# Reshaping a nanobody against PncC

The target is the bacterial nicotinamide-nucleotide amidohydrolase PncC: MPSLKQMASPIGGLLKERGQTVSVSESATGGLISAALLSLPGASTYFVGGATVYTQIARRGILRFNDAQVQMQGSTEQYATLAAATIREILGTDWAIGESGAAGPGGNRYGNPAGYVALAVVGPSSATRVLQTDNDDREKNMWIFAQFALELLYDTVRES

The starting nanobody, numbered sequentially rather than by an antibody scheme: EVQLVESGGGLVQPGGSLRLSCAASGFTFSDYGMSWVRQAPGKGLEWIGRIFLFGGAIYNPSLESLVTISRDNSKNTLYLQMNSLRAEDTATYYCARIDRFSDASNRFDADYWGQGTTVTVSS

Predicted starting complex, target first:
């Protein structure tokens, strides 16, 4: 697996170059996306903050979701987009990442098997992606999901 | 023009190991995910795995114990290490560039493919 610095170096450099900022809403990744983004010296130039939004209580308490939003199906592109848009608004960043998935070893309550993740990037432009790793190793999946989220961010920012 | 050129194929004995290379040119290699796919004689395509921009990889579960995908972005080169080779690993092996804006659920959704390199596992 790549290091935190290796995962973030391309996007950290690009965001610094453009003078743009990013925020993160994480679920299954547990904070690994945020950890990667802040692992580079000078990260405060582009990384404003992140939250691990793992439970419905956190959806309400951190993201200020109303009752319908708290109940929204996780591990969907729609949820990931809402989470990204919400943290972006709260923290006032140019970009944001939203992540929700099932790291394993079991599937999630929505019927997705272990290794499934939905990702969103919102900002001046927007994109979503899903990934199925076909692996039930929880910790391995957490790292893969974080790497894929940072790839989506990089692709979305450089195409904007 | 985008080019992907595989090399390192050839004849290898059962139980042997082989490292394939894919030389990339005509694009910024470090900006793309890459994949390996193989096709045994008379069979359809079989996805081996993909590698992310800076080194994490996911694999076909049936092959995961036998293969390792790596990349060297400073050399614009993708690698496939194969160990404990068997006759059923005889195939043409292709590297492919992943389309950044494709549906991520399609493992064969690549925008450029190499010409392939042939591996034959035989006594």
């Amino acid at each position: 697996m790549p290091s935190l610095k290796q995962m973030a170096s391309p996007i950290g450099g690009l965001l610094k170059e453009r003078g743009q900022t990013v925020s993160v809403s994480e679920s299954a990744t547990g904070g690994l996306i945020s950890a990667a983004l802040l692992s580079l010296p000078g990260a405060s130039t582009y990384f404003v903050g992140g939250a691990t939004v793992y439970t419905q209580i956190a959806r309400r308490g951190i993201l200020r979701f109303n009752d319908a939003q708290v109940q929204m199906q996780g591990s969907t592109e729609q949820y990931a987009t809402l989470a990204a848009a919400t943290i972006r608004e709260i923290l006032g960043t140019d970009w944001a990442i939203g992540e929700s998935g099932a790291a394993g070893p079991g599937g999630n309550r929505y019927g997705n098997p272990a290794g499934y993740v939905a990702l969103a990037v919102v900002g001046p432009s927007s994109a979503t992606r899903v990934l199925q790793t076909d692996n039930d190793d929880r910790e391995k999946n957490m790292w893969i999901f974080a790497q894929f989220a940072l790839e989506l961010l990089y692709d979305t920012v450089r195409e904007s | 023009e985008v080019q992907l050129v595989e090399s390192g194929g050839g004849l290898v004995q059962p139980g042997g190991s082989l490292r394939l290379s894919c030389a990339a040119s005509g694009f910024t290699f470090s900006d793309y995910g890459m994949s390996w796919v193989r096709q045994a004689p008379g069979k359809g395509l079989e996805w081996i795995g993909r590698i992310f921009l800076f080194g994490g990889a996911i694999y076909n579960p049936s092959l995961e114990s036998l293969v390792t995908i790596s990349r060297d972005n400073s050399k614009n080169t993708l690698y496939l290490q194969m160990n404990s080779l068997r006759a059923e690993d005889t195939a043409t092996y292709y590297c492919a560039r992943i389309d950044r804006f494709s549906d991520a659920s399609n493992r064969f959704d690549a925008d450029y493919w190499g010409q392939g390199t042939t591996v034959t596992v035989s006594s």

Every structure and binding effect here is predicted by computer, and none is measured.

## The CDR2 loop

In the starting design, our first reference, the backbone of binder residue G56 hydrogen-bonds to the target's Q147. Is binding better after G56L? No, it is predicted to be far worse, and the mutation is dropped. The mutant finds no reliable placement on the target, possibly because a position that held only a hydrogen has little room for a side chain.

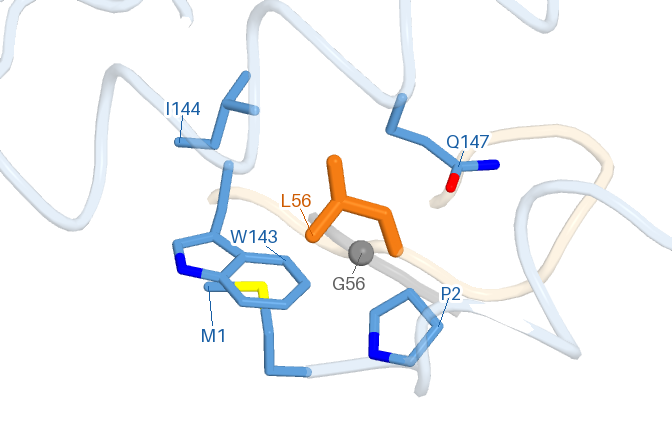
G56L near target residues M1, P2, W143, I144 and Q147, with the old side chain in gray, the new one in orange and the target's residues in blue. Dashes in these pictures mark polar contacts in a single prediction; some don't hold up in repeat predictions, and the text doesn't count them.

The binder's I58 rests against the target's T133 and I144. What's the call on I58F: keep, cut or indifferent? Keep: predicted binding improves greatly, and this mutant becomes the reference. F58 holds both contacts and also reaches the target's L131, while several other binder contacts rearrange. The larger ring probably covers this mostly nonpolar patch more fully.

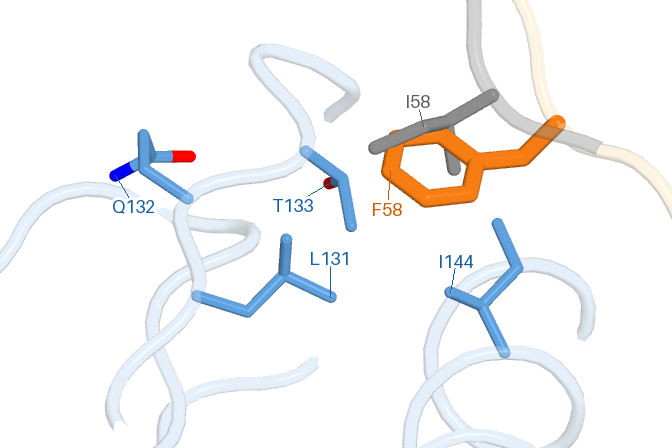
I58F with target residues L131, Q132, T133 and I144.

## CDR3 and the target's strand

The binder's S105 only grazes the target's V130. What does S105N do to predicted affinity? It raises it, and the mutation joins the reference. N105 lies against the target's L131 and Q132 and hydrogen-bonds to the Q132 backbone, although binder residues A104 and R107 each give up a contact. Asparagine's longer reach likely lets it find a backbone partner that serine cannot.

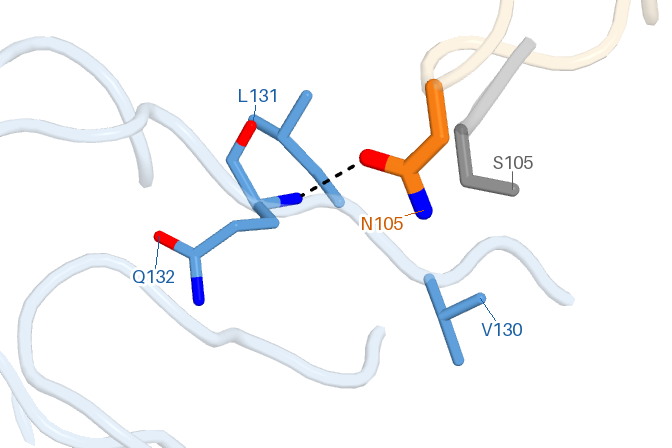
S105N beside target residues V130, L131 and Q132.

Nearby, the binder's S102 brushes the target's R129. Is binding lost with S102G? No, the prediction is a gain, so G102 is carried forward. Glycine makes the same faint contact, which leaves the improvement unexplained. Its greater backbone freedom may help the loop settle.

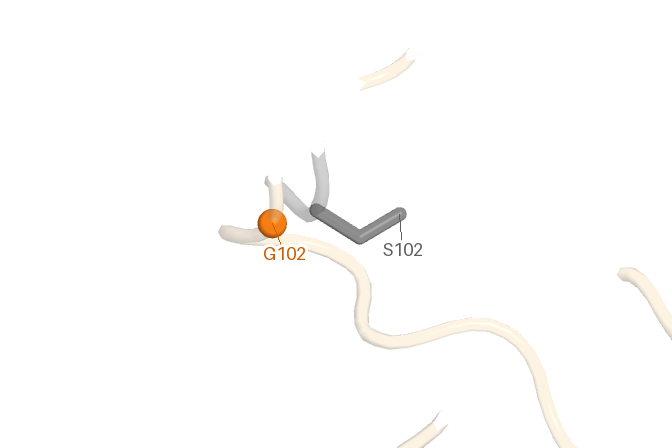
S102G, with no target residue close enough to be drawn.

## CDR2 against the helices

The binder's F52 sits on the target's Q147, F148 and E151, and its neighbor L53 on the target's P10 and Y154. Is the double mutant F52Y with L53D predicted to improve on the reference? No, it is a large step backward, and both mutations are left behind. No convincing complex forms in the model. Putting a charge where leucine meets nonpolar rings could be costly, as could fitting in tyrosine's hydroxyl, but the two effects cannot be separated.

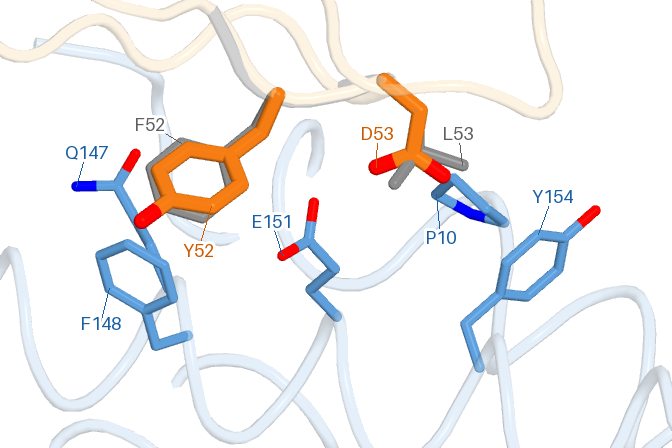
F52Y and L53D laid onto the reference's pose, with target residues P10, Q147, F148, E151 and Y154.

## Along CDR3

The binder's A104 leans on the target's R129. Is binding better after A104G? No, it is predicted to be worse, so alanine stays. G104 only skims the target's R129, V130 and L131, and a new contact between binder N105 and target V130 does not make up the difference. The methyl group probably supplies useful packing or steadies the loop. Glycine can evidently help at one position and hurt two residues along.

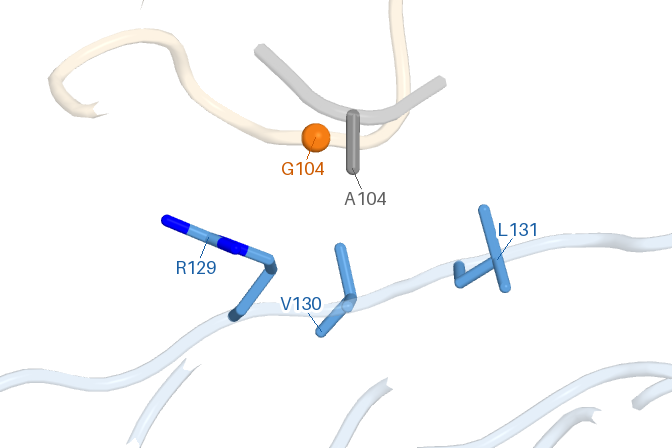
A104G next to target residues R129, V130 and L131.

The binder's F108 has no consistent contact with the target. Is F108L one to keep, one to cut, or neither? Neither: predicted binding is flat, and the reference retains F108. Leucine makes no lasting contact either, which likely explains why the swap matters so little.

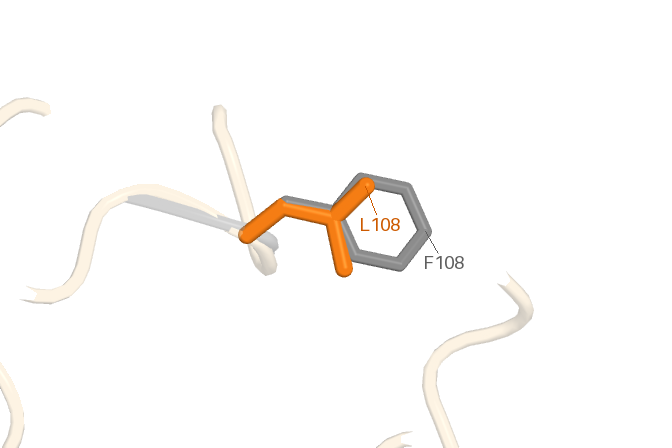
F108L, with no target residue near enough to appear.

The binder's R100 forms a salt bridge with the target's E159, lies against D155 and hydrogen-bonds through its backbone to R129. It also sits near the like charge of the target's R158. What does R100L do to predicted affinity? It lowers it sharply, and the reference stands. The mutant has no dependable bound position. In this loop, removing the repulsion apparently does not repay the loss of arginine's favorable interactions.

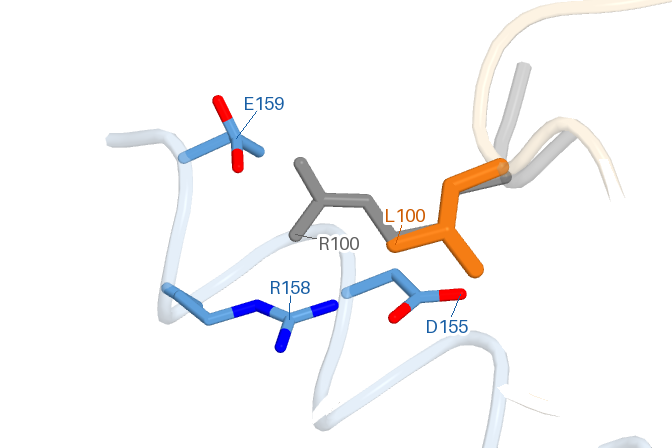
R100L laid onto the reference's pose, with target residues D155, R158 and E159.

Next to R100 and its salt bridge to the target's E159, the binder's D99 makes no regular target contact. Is binding lost with D99P and R100I together? No, it is predicted to increase, and both enter the reference.

I100 nestles against the target's D155, R158 and E159, while P99 still has no steady partner. The binder's F101 adds contacts with the target's L152 and T156, plus a backbone hydrogen bond to D155. In exchange, binder D31 loses its hydrogen bond to target Y154 and its salt bridge to R158, and binder A104 eases off target R129. Given the leucine result, nonpolar character at position 100 cannot be the whole story. Proline and beta-branched isoleucine both restrict the backbone and may shape the loop to suit the helix, but neither can be credited alone.

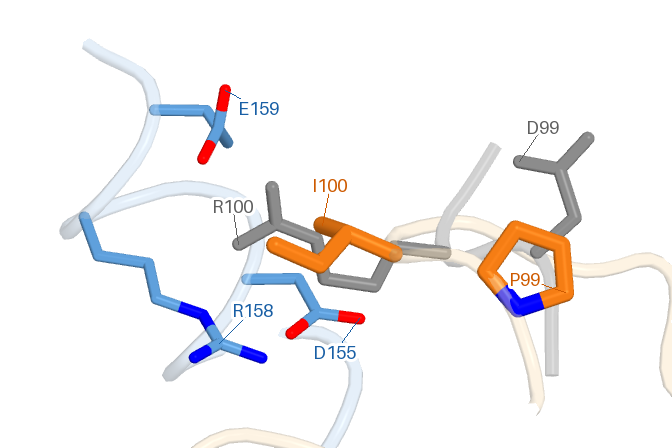
D99P and R100I with target residues D155, R158 and E159.

## CDR2 and the target's N-terminal region

The binder's G56 now makes only glancing contact with the target's P2 and Q147. Is G56Y predicted to be an improvement on the reference? No, it is a major setback, and glycine remains. Y56 does press against the target's P2, I144 and Q147, so more contact need not mean a better design. The ring may crowd the interface, or the loop may need a backbone shape that glycine adopts most easily.

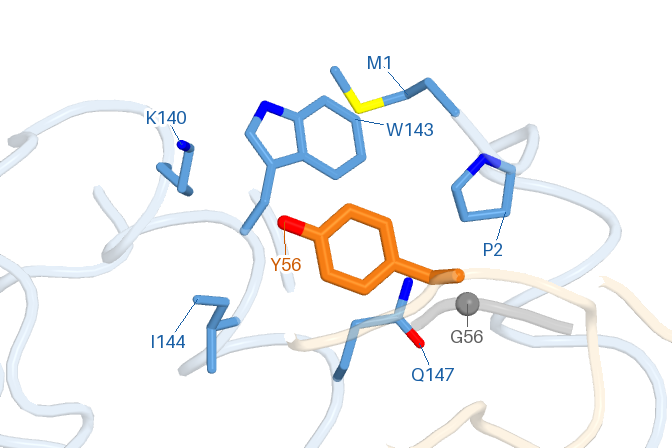
G56Y among target residues M1, P2, K140, W143, I144 and Q147.

The binder's F52 still touches the target's Q147, F148 and E151, and binder L53 still meets target P10 and Y154. Is binding better after F52W with L53P? No, the prediction is far worse, and the pair is discarded. The model cannot place this mutant with any certainty. Tryptophan may be too bulky, or proline may distort the loop; either or both could be responsible.

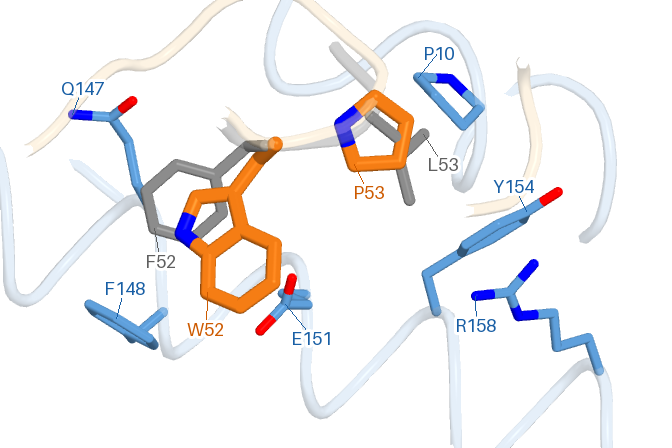
F52W and L53P laid onto the reference's pose, with target residues P10, Q147, F148, E151, Y154 and R158.

The binder's F54 spans two helical stretches of the target, touching Q6, M7 and P10 on one and Q147 on the other. Should F54S be kept, cut or shrugged off? Cut: predicted binding worsens greatly. No well-defined complex emerges, probably because small, polar serine cannot replace the surface that the ring buries.

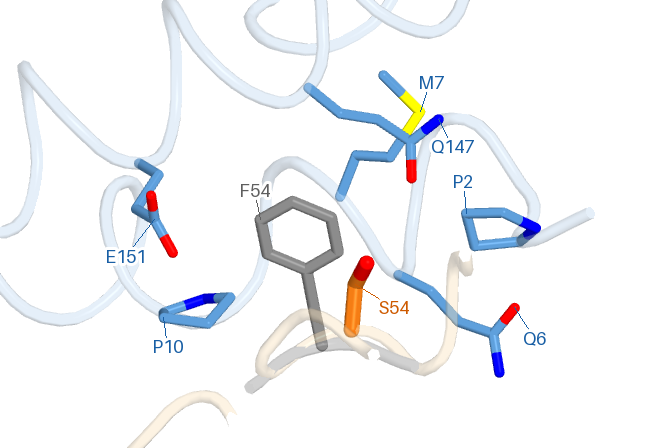
F54S laid onto the reference's pose, with target residues including Q6, M7, P10 and Q147.

F54H offers a different ring to the same four target residues. What does it do to expected affinity? It lowers it steeply, so phenylalanine stays. The bound arrangement is again uncertain. Histidine is flat and aromatic but smaller and more polar, which suggests that a ring alone is not enough.

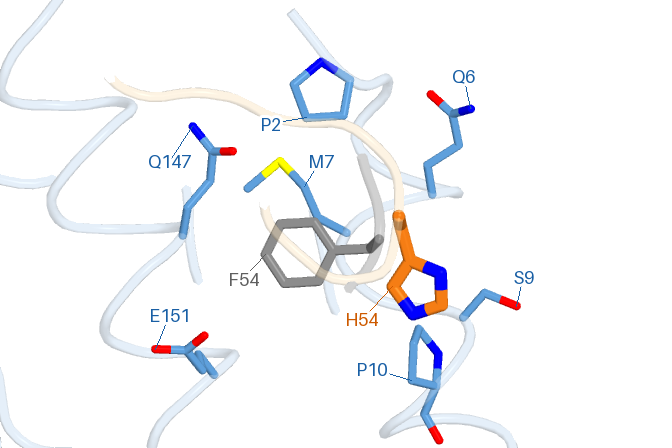
F54H laid onto the reference's pose, with target residues including Q6, M7, S9, P10 and Q147.

F54T puts a branched side chain where the ring meets the target's Q6, M7, P10 and Q147. Is binding lost? Yes, it is predicted to decline heavily, and the reference is unchanged. This mutant also lacks a trustworthy fit. Taken together, serine, histidine and threonine suggest that the site needs a large hydrophobic group.

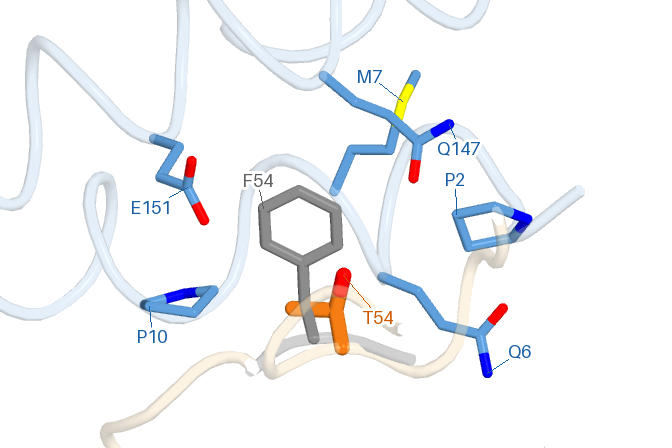
F54T with target residues P2, Q6, M7, P10, Q147 and E151.

## The CDR1 contact

The binder's D31 hydrogen-bonds through its backbone to the target's R158. Is D31Y predicted to beat the reference? No, the two are roughly equal, and D31 is retained. Y31 makes the same bond, and binder A104 regains its contact with target R129. An interaction made by the backbone plausibly depends little on which side chain is attached.

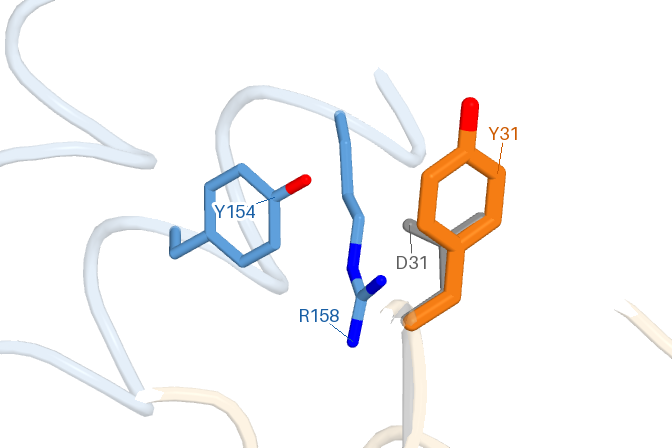
D31Y beside target residues Y154 and R158.

## CDR2 around the target's I144 and Q147

The binder's F58 now covers the target's T133, I144 and F148. What's the verdict on F58I, which restores the starting residue: keep, cut or indifferent? Cut, because predicted binding worsens. I58 holds on to I144 and F148 but loses T133. Binder D31 recovers its bonds to target Y154 and R158, while binder F101 loses its hydrogen bond to target D155. Phenylalanine is thus favored in two backgrounds, likely because it spans more of the patch.

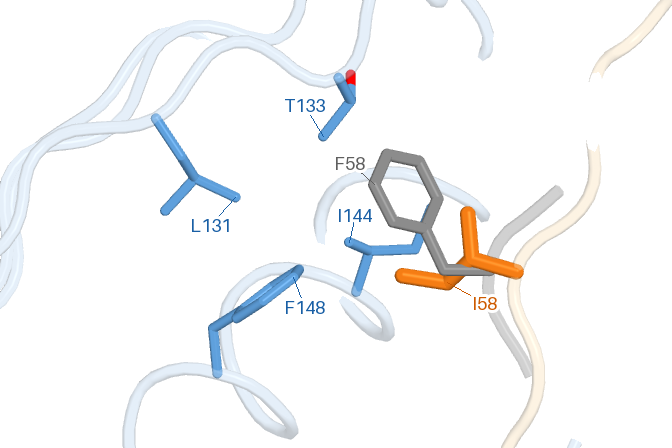
F58I with target residues L131, T133, I144 and F148.

The binder's G56 still just skirts the target's P2 and Q147. With the reference's other mutations in place, is binding better after G56L? No, it is predicted to be far worse, and glycine is kept. L56 contacts the target's P2, Q6 and Q147, but binder L53 slips off target P10 and binder F101 loses its hydrogen bond to target D155. Making room for leucine seems to disturb the fit elsewhere.

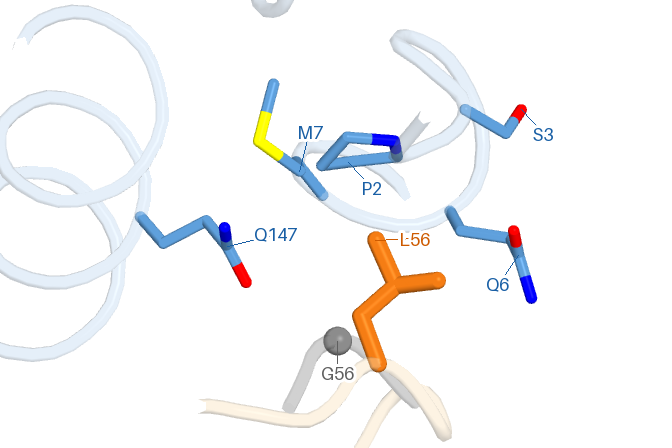
G56L with target residues P2, S3, Q6, M7 and Q147.

## The whole interface

The best design overall carries I58F, D99P, R100I, S102G and S105N. It is predicted to bind far better than the start, and its interface is modelled with confidence.

Its sequence is: EVQLVESGGGLVQPGGSLRLSCAASGFTFSDYGMSWVRQAPGKGLEWIGRIFLFGGAFYNPSLESLVTISRDNSKNTLYLQMNSLRAEDTATYYCARIPIFGDANNRFDADYWGQGTTVTVSS

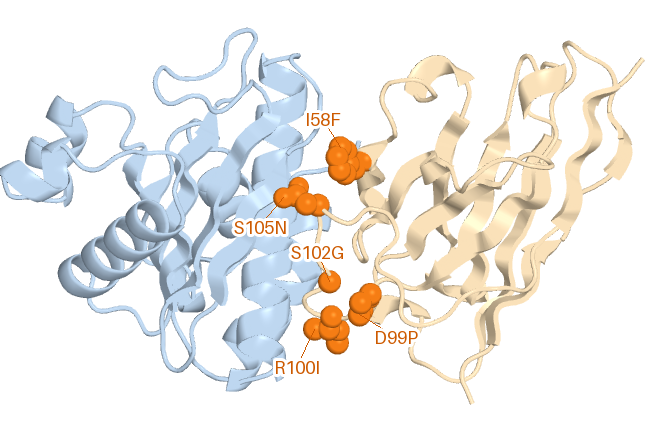
The whole final complex, with the target in pale blue, the binder in pale orange and the side chains that differ from the start as orange spheres.

The predictions favor a binder that brings large hydrophobic side chains to PncC through CDR2. The clearest cases are phenylalanine at 54, against the target's Q6, M7, P10 and Q147, and phenylalanine at 58, against its T133, I144 and F148. The binder's F52 and L53 extend this surface along the helices, though they are only tested as a pair. Position 56 does best as glycine.

In CDR3, they favor P99 together with I100, a combination that lays I100 and F101 along the target helix from L152 to E159. They also prefer glycine at 102, alanine at 104, and asparagine at 105, where it can hydrogen-bond to the backbone of the target's strand. Three modelled salt bridges, none probed by mutation, complete the interface: binder R50, E64 and R107 pair with target E151, K140 and D134, respectively.

The same predictions argue against bulky residues at binder position 56, smaller polar ones at 54, glycine at 104, R100L on its own, and either paired replacement at 52 and 53. Positions 31 and 108 tolerate the swaps tried but gain nothing from them.